Side-chain changes in a minibinder against ribosomal protein uS10c

The site on small ribosomal subunit protein uS10c poses a mixed chemical problem. Its strands carry lysines and arginines interspersed with glutamates, beside a largely nonpolar, proline-containing loop. A binder must cover the nonpolar surface while accommodating charges of both signs. All structures and binding outcomes here are computed, not measured.

Target sequence: MLKISDNKIRIKLKTYDYKLLNSSCTNIINTISRINGKIRGPIALPTKRKIYCVLRSPHVDKDSREHFEIRIHSKLIEIKEPSSIIIDSLMKLNIAAGVDIEVKL

Starting binder, 66 residues: DEEIVMEYVEVLRRQVGGGHERHLRLFARDLRKARTEDEREDAVFRLIDRVEEEDPGVKYQYFNNQ

Predicted starting complex, target first:
């Protein structure tokens, strides 16, 4: 008999705008802290860089840049001993558009 | 591959502060074994667990990472 404890929630936030990331993380942390949640983080992860080629073969135009870089910023938050109140609060949070949130139980 | 490991180590070193190099070396080892993003995230929180056990005040430093 092995007890698997899922007494934590991990939230990963990703966005192209690090200021939006920071404000979203602060909003989550403040909300959970007000209801006495135990929070770890926010922990910043390395920024992922994606390079895009915007030039298509049959439509070559010298005014177009062929490459540009997009940066994806990530932060992790962990909530220990989540209660139903905490989970309910997370579901009610209004997170800004443009922030990708991944909740892992 | 080694570049990704060093990026993680540097980002986490800045967040946990000085004095935790032994734990950062263990973190790097865990990162080299990791094959998935979930495993890297597990390694991050293992580092945080070790650091907070030795230095409980470190948890107040996380919000200074901009």

The starting design is the initial running best. Its first helix lies against the target's loop at Ala44 to Pro46, its third helix faces the charged strands, and its fourth helix touches target Gly41, Pro42 and Ile29.

1. The binder bearing p.Val11Phe is predicted to underperform the running best by a wide margin. Like the valine, the phenylalanine in the first helix contacts target Ala44, Leu45 and Pro46, while binder Phe63 loses target Ile29. These contacts hardly explain so large a drop, but the ring may be too bulky to sit well against the loop.

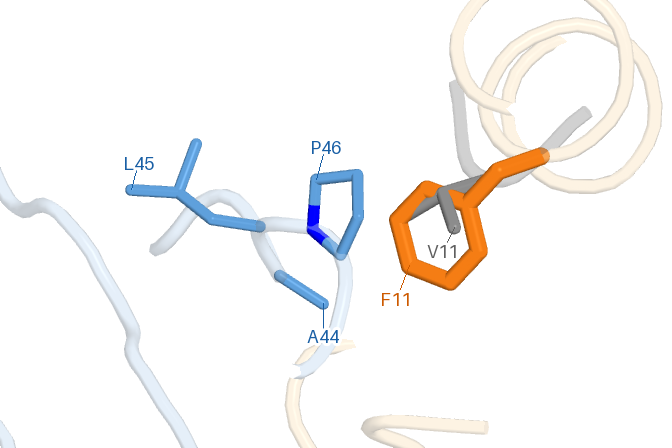
The p.Val11Phe change beside target Ala44, Leu45 and Pro46, with the old side chain in gray, the new one in orange and target residues in blue. Only one of the repeated predictions is pictured each time, with dashes for its possible hydrogen bonds; some don't hold up in repeat predictions, and the text doesn't count them.

2. Where p.Asn65Ala is made, predicted affinity is preserved. Neither side chain at this fourth-helix position touches the target consistently, so the amide appears dispensable in this design.

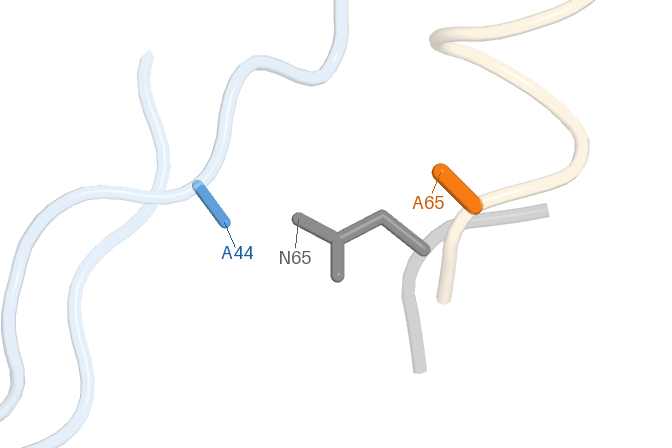
The p.Asn65Ala change, shown with target Ala44.

3. With p.Glu7Ala, affinity will probably stay put. Alanine rests on target Pro46 as glutamate does, and binder Val44 gains a contact with target Ile43. The proline contact evidently needs neither a charge nor a long side chain at this first-helix position.

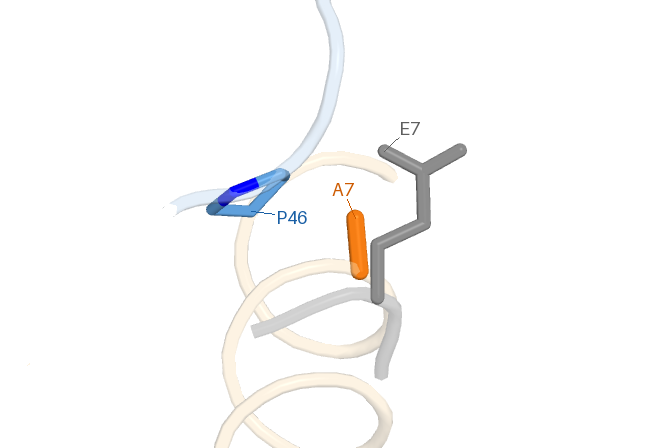
The p.Glu7Ala change beside target Pro46.

4. Modelled binding after p.Glu7Asp remains comparable. The shorter acid keeps the contact with target Pro46, and binder Gln66 picks up target Tyr18 without clear benefit. None of the changes so far is kept.

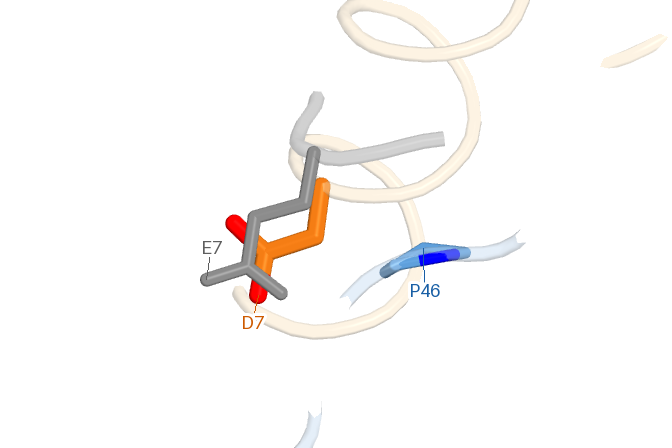
The p.Glu7Asp change beside target Pro46.

5. With p.Gln66Ser, the binder likely ranks alongside the running best. The terminal glutamine only grazes target Asn22, and serine has no lasting contact, so there seems little to lose. Binder Val44 again gains target Ile43, and the change is not kept.

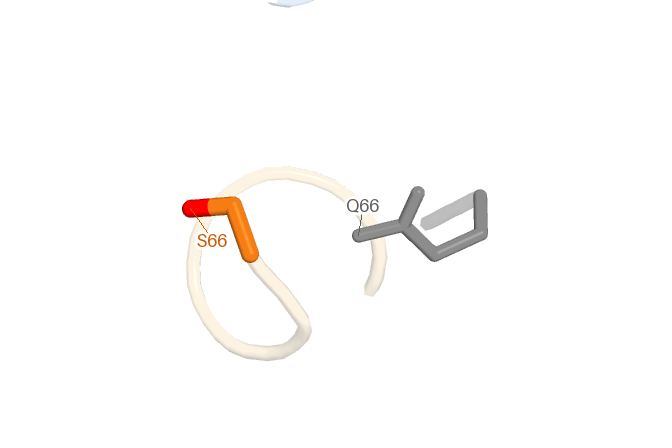
The p.Gln66Ser change, with the old binder laid onto the new pose and no target residue near enough to draw.

6. The binder bearing p.Glu41Gln is predicted to perform like the running best. In the third helix, Glu41 lies against target Lys12 and Leu76 and forms salt bridges with Lys12 and Lys104. The neutral amide gives up those bridges and rests on target Arg10 and Leu76. Exposed ion pairs often yield little net energy because they compete with water, which may explain the tolerance. The glutamate stays.

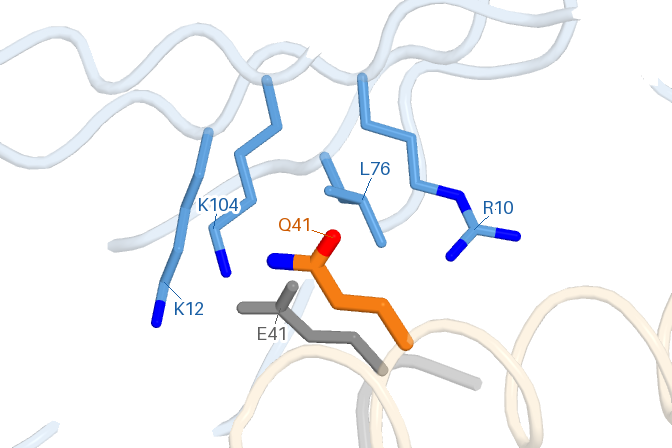
The p.Glu41Gln change among target Arg10, Lys12, Leu76 and Lys104.

7. Where p.Phe45His is made, predicted affinity climbs. The phenylalanine in the third helix contacts target Arg10, Arg40, Ile43, Leu76 and Glu78. Histidine lets go of Arg40 and Ile43 but adds a hydrogen bond to Glu78, suggesting that a ring with a polar nitrogen suits this charged patch better than a pure hydrocarbon. Elsewhere, binder Val44 gains target Leu45, binder Phe63 loses target Ile29, and binder Asp38 and Glu41 approach the like-charged target Glu102. This variant becomes the running best.

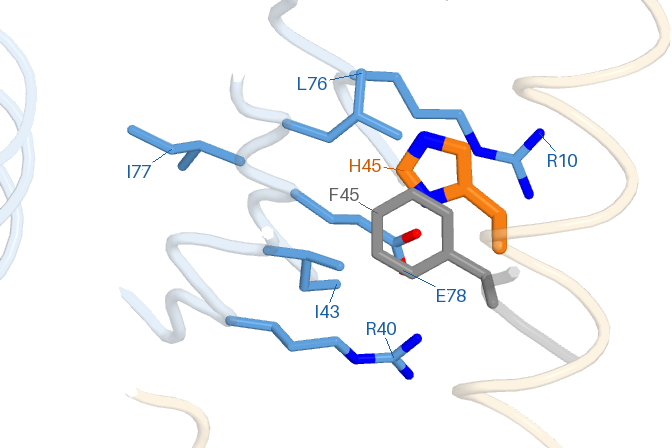
The p.Phe45His change among target Arg10, Arg40, Ile43, Leu76, Ile77 and Glu78.

8. With p.Val11Phe, now on the His45 background, affinity will probably decrease sharply. Valine contacts target Leu45 and Pro46, whereas the phenylalanine variant yields no reliable bound structure. The repeated result supports a size limit here.

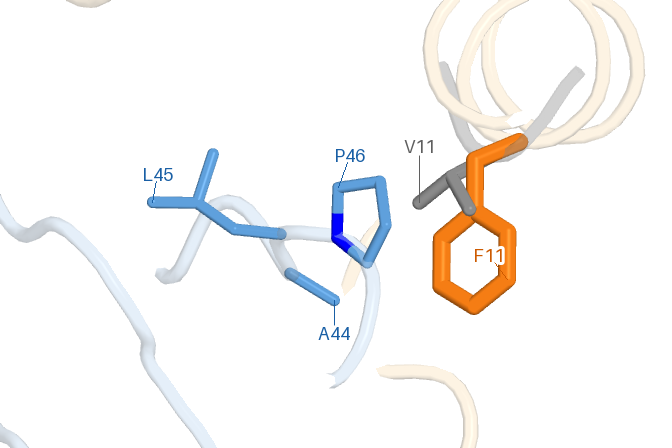
The p.Val11Phe change beside target Ala44, Leu45 and Pro46.

9. Modelled binding after p.Val44Leu deteriorates severely. Binder Val44, in the third helix, sits against target Leu45 and Leu76, and with leucine the binder cannot be placed with confidence. Both side chains are nonpolar, so the likely difficulty is leucine's greater reach and different branching in a snug space.

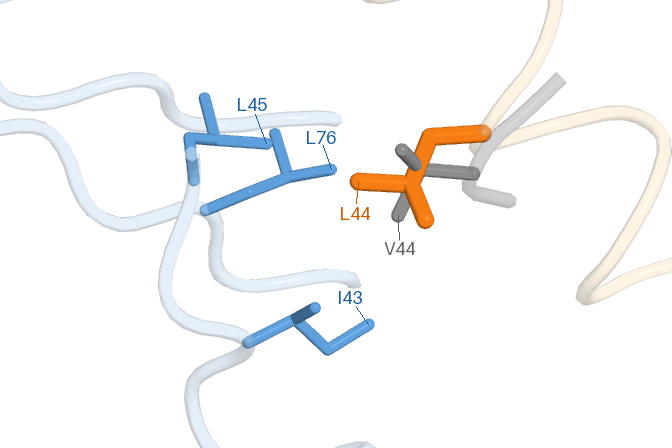
The p.Val44Leu change near target Ile43, Leu45 and Leu76.

10. With p.Glu7Gln, the binder likely ranks alongside the running best. Glutamine keeps the contact with target Pro46, and binder Gln15 gains target Ile43. Position 7 again appears indifferent to charge, and the change is not kept.

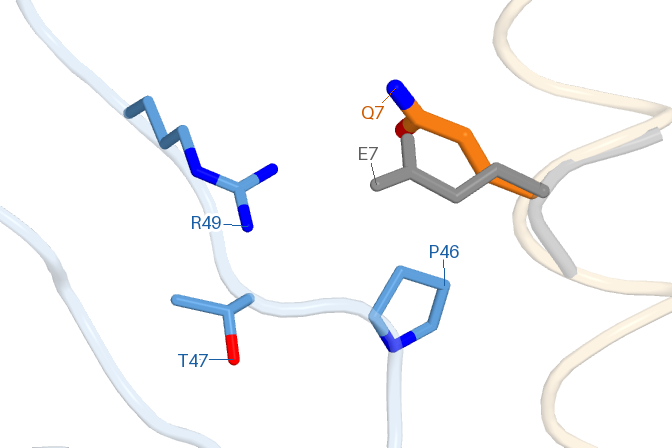
The p.Glu7Gln change near target Pro46, Thr47 and Arg49.

11. The binder bearing p.Glu41Leu is predicted to underperform the running best. Leucine contacts target Arg10, Leu45 and Leu76 and removes the repulsion with Glu102, but forfeits the bridges to Lys12 and Lys104. Binder Asp38 gains a bridge to target Arg10, while binder Val44 and Ile48 lose target Leu45 and Ile43, respectively. Since glutamine is tolerated without the bridges in the starting design, the cost more plausibly comes from lost polarity or disturbed neighboring packing than from charge alone.

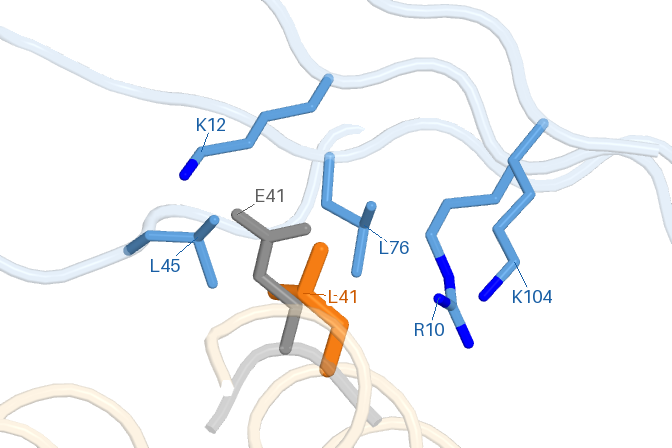
The p.Glu41Leu change among target Arg10, Lys12, Leu45, Leu76 and Lys104.

12. Where p.Glu41Asp is made, predicted affinity is preserved. Aspartate retains target Leu76 and the salt bridge to Lys12, losing both the attraction to Lys104 and the repulsion from Glu102. Binder Glu37 gains a bridge to target Lys14. The result fits a preference for a polar residue at position 41, and glutamate is retained.

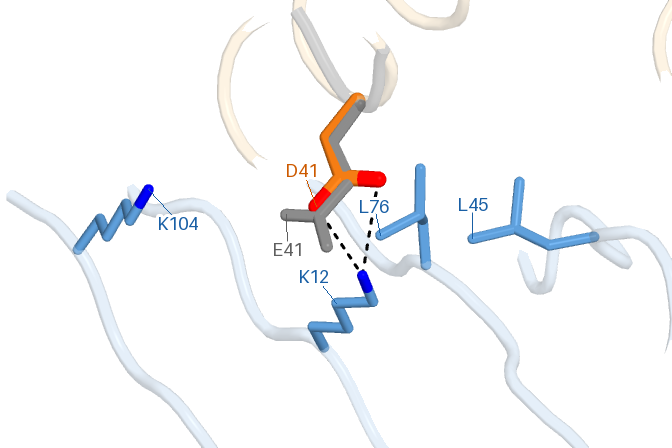
The p.Glu41Asp change among target Lys12, Leu45, Leu76 and Lys104.

13. With p.Ile48Leu, affinity will probably increase. Both isomers contact target Arg40 and Ile43 from the third helix, and the only new contact is a hydrogen bond from binder Asn65 to target Thr47. The cause is unclear, though leucine generally favors helices more than isoleucine does and may fit this surface better. The change joins His45 in the running best.

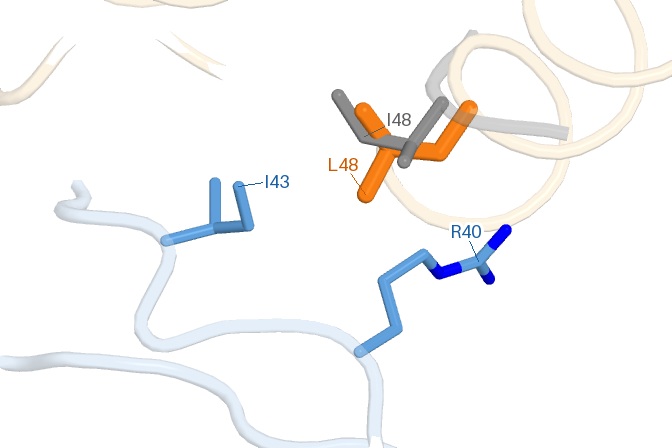
The p.Ile48Leu change beside target Arg40 and Ile43.

14. Modelled binding after p.Tyr60Glu improves. In the running best, this fourth-helix tyrosine lies on target Arg40 and Ile43, whereas glutamate makes no persistent contact. Binder Tyr62 gains target Ile43 and binder Phe63 gains target Pro42, so the helix may settle better without the tyrosine. Binder His45 now rests against target Glu78 without its hydrogen bond, binder Val44 loses target Leu45, and binder Asp49 loses a bridge to target Lys8. The change is carried forward.

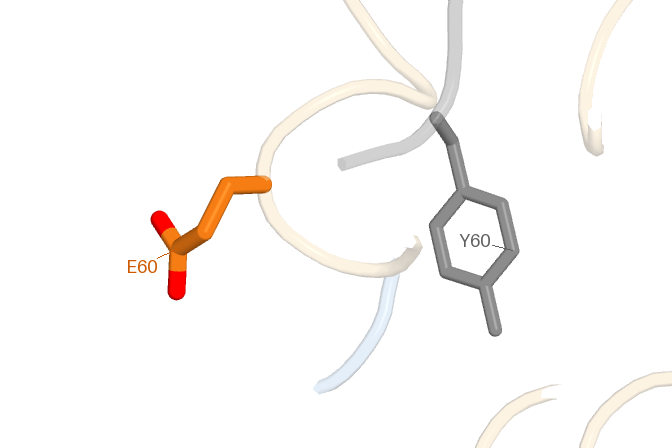
The p.Tyr60Glu change, with the old binder laid onto the new pose and no target residue near enough to draw.

15. With p.His45Trp, the binder likely ranks alongside the running best. Tryptophan keeps histidine's contacts with target Arg10 and Glu78 and extends to Arg40, Leu76 and Ile77. However, binder Val44 loses target Leu76 and binder Leu48 loses target Arg40, so the larger ring may simply take over its neighbors' surface. Binder Asp49 also sheds a repulsion with target Glu78. Both rings carry an NH group that phenylalanine lacks, suggesting that polarity matters more than size here. Histidine stays.

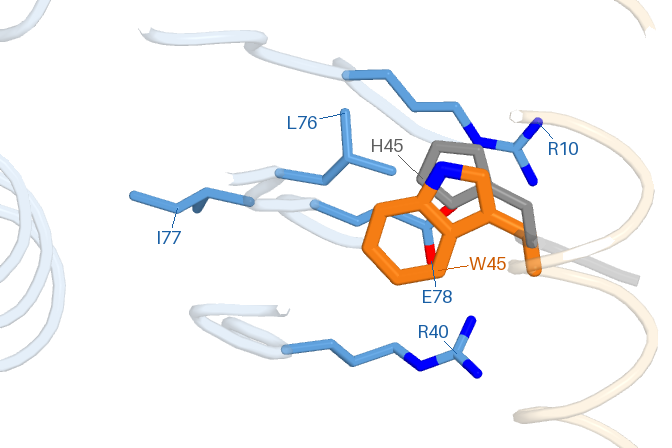
The p.His45Trp change among target Arg10, Arg40, Leu76, Ile77 and Glu78.

16. The binder bearing p.Glu52His is predicted to fall far below the running best. Glu52, in the third helix, forms salt bridges with target Arg40 and Lys80, while the mostly neutral histidine merely touches Arg40. Binder Gln66 also loses hydrogen bonds to target Lys75 and the Pro42 backbone, and a regained bridge from binder Asp49 to target Lys8 does not compensate. The acid probably helps anchor the pose.

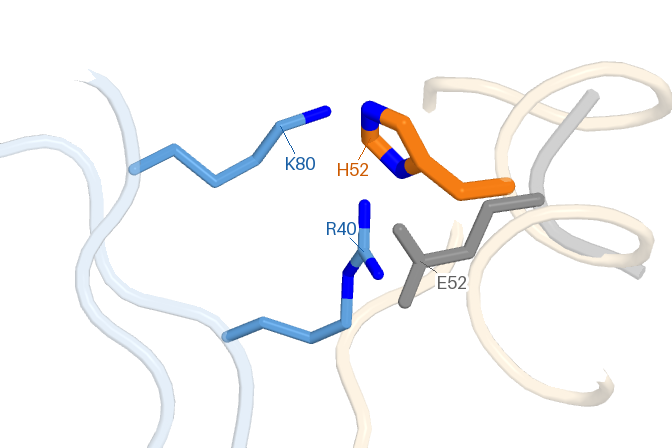
The p.Glu52His change beside target Arg40 and Lys80.

17. Where p.Asp42Arg is made, predicted affinity falls steeply. Asp42, in the third helix, pairs with target Arg10, and the arginine variant gives no dependable complex. Replacing an ion pair with opposed positive charges is the likely cause, although added bulk may contribute.

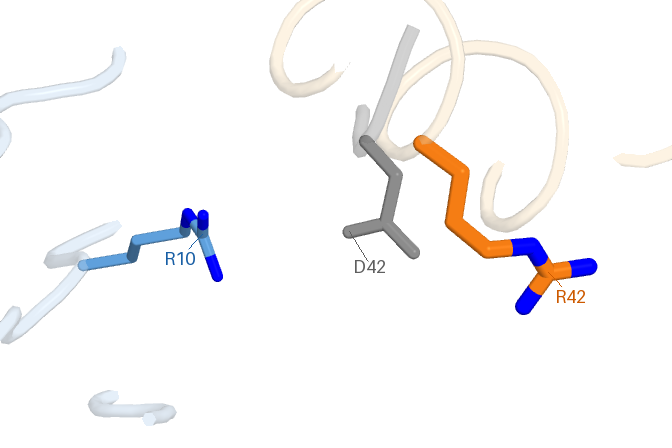
The p.Asp42Arg change beside target Arg10.

The best design overall carries p.Phe45His/p.Ile48Leu/p.Tyr60Glu. It is predicted to bind far better than the starting design, with a confidently modelled interface.

Final sequence: DEEIVMEYVEVLRRQVGGGHERHLRLFARDLRKARTEDEREDAVHRLLDRVEEEDPGVKEQYFNNQ

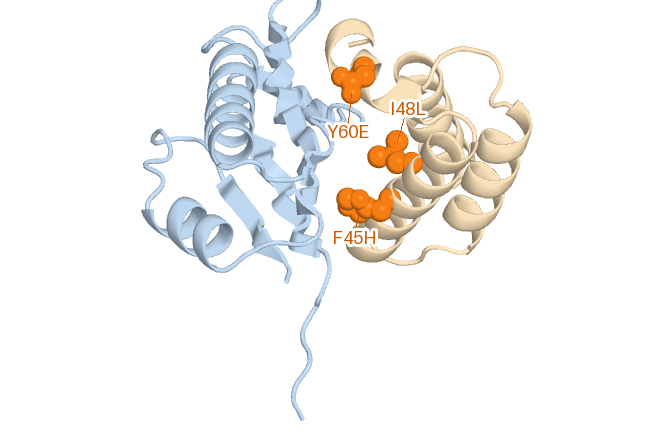
The final complex, with the target in pale blue, the binder in pale orange and the side chains that differ from the start as orange spheres.

The predictions favor a binder whose third helix carries most of the interface, with acids at position 42, facing target Arg10, and position 52, facing target Arg40 and Lys80. Between them, they favor a nitrogen-containing ring at binder position 45, beside target Arg10 and Glu78, and leucine at 48, against target Arg40 and Ile43. Binder position 41, near target Lys12, appears to need polarity but not necessarily charge. Compact valines suit binder position 11, against target Leu45 and Pro46, and position 44, against target Leu76. Glutamate is favored over tyrosine at binder position 60, with binder Tyr62 and Phe63 covering target Ile43 and Pro42.

Binder position 7 tolerates every substitution tried, and positions 65 and 66 tolerate smaller residues in the starting design, although Gln66 forms hydrogen bonds in the final one. The changes to avoid, by these predictions, are extra bulk at binder positions 11 and 44, a hydrocarbon side chain at 41, and reversal or loss of the negative charge at 42 and 52.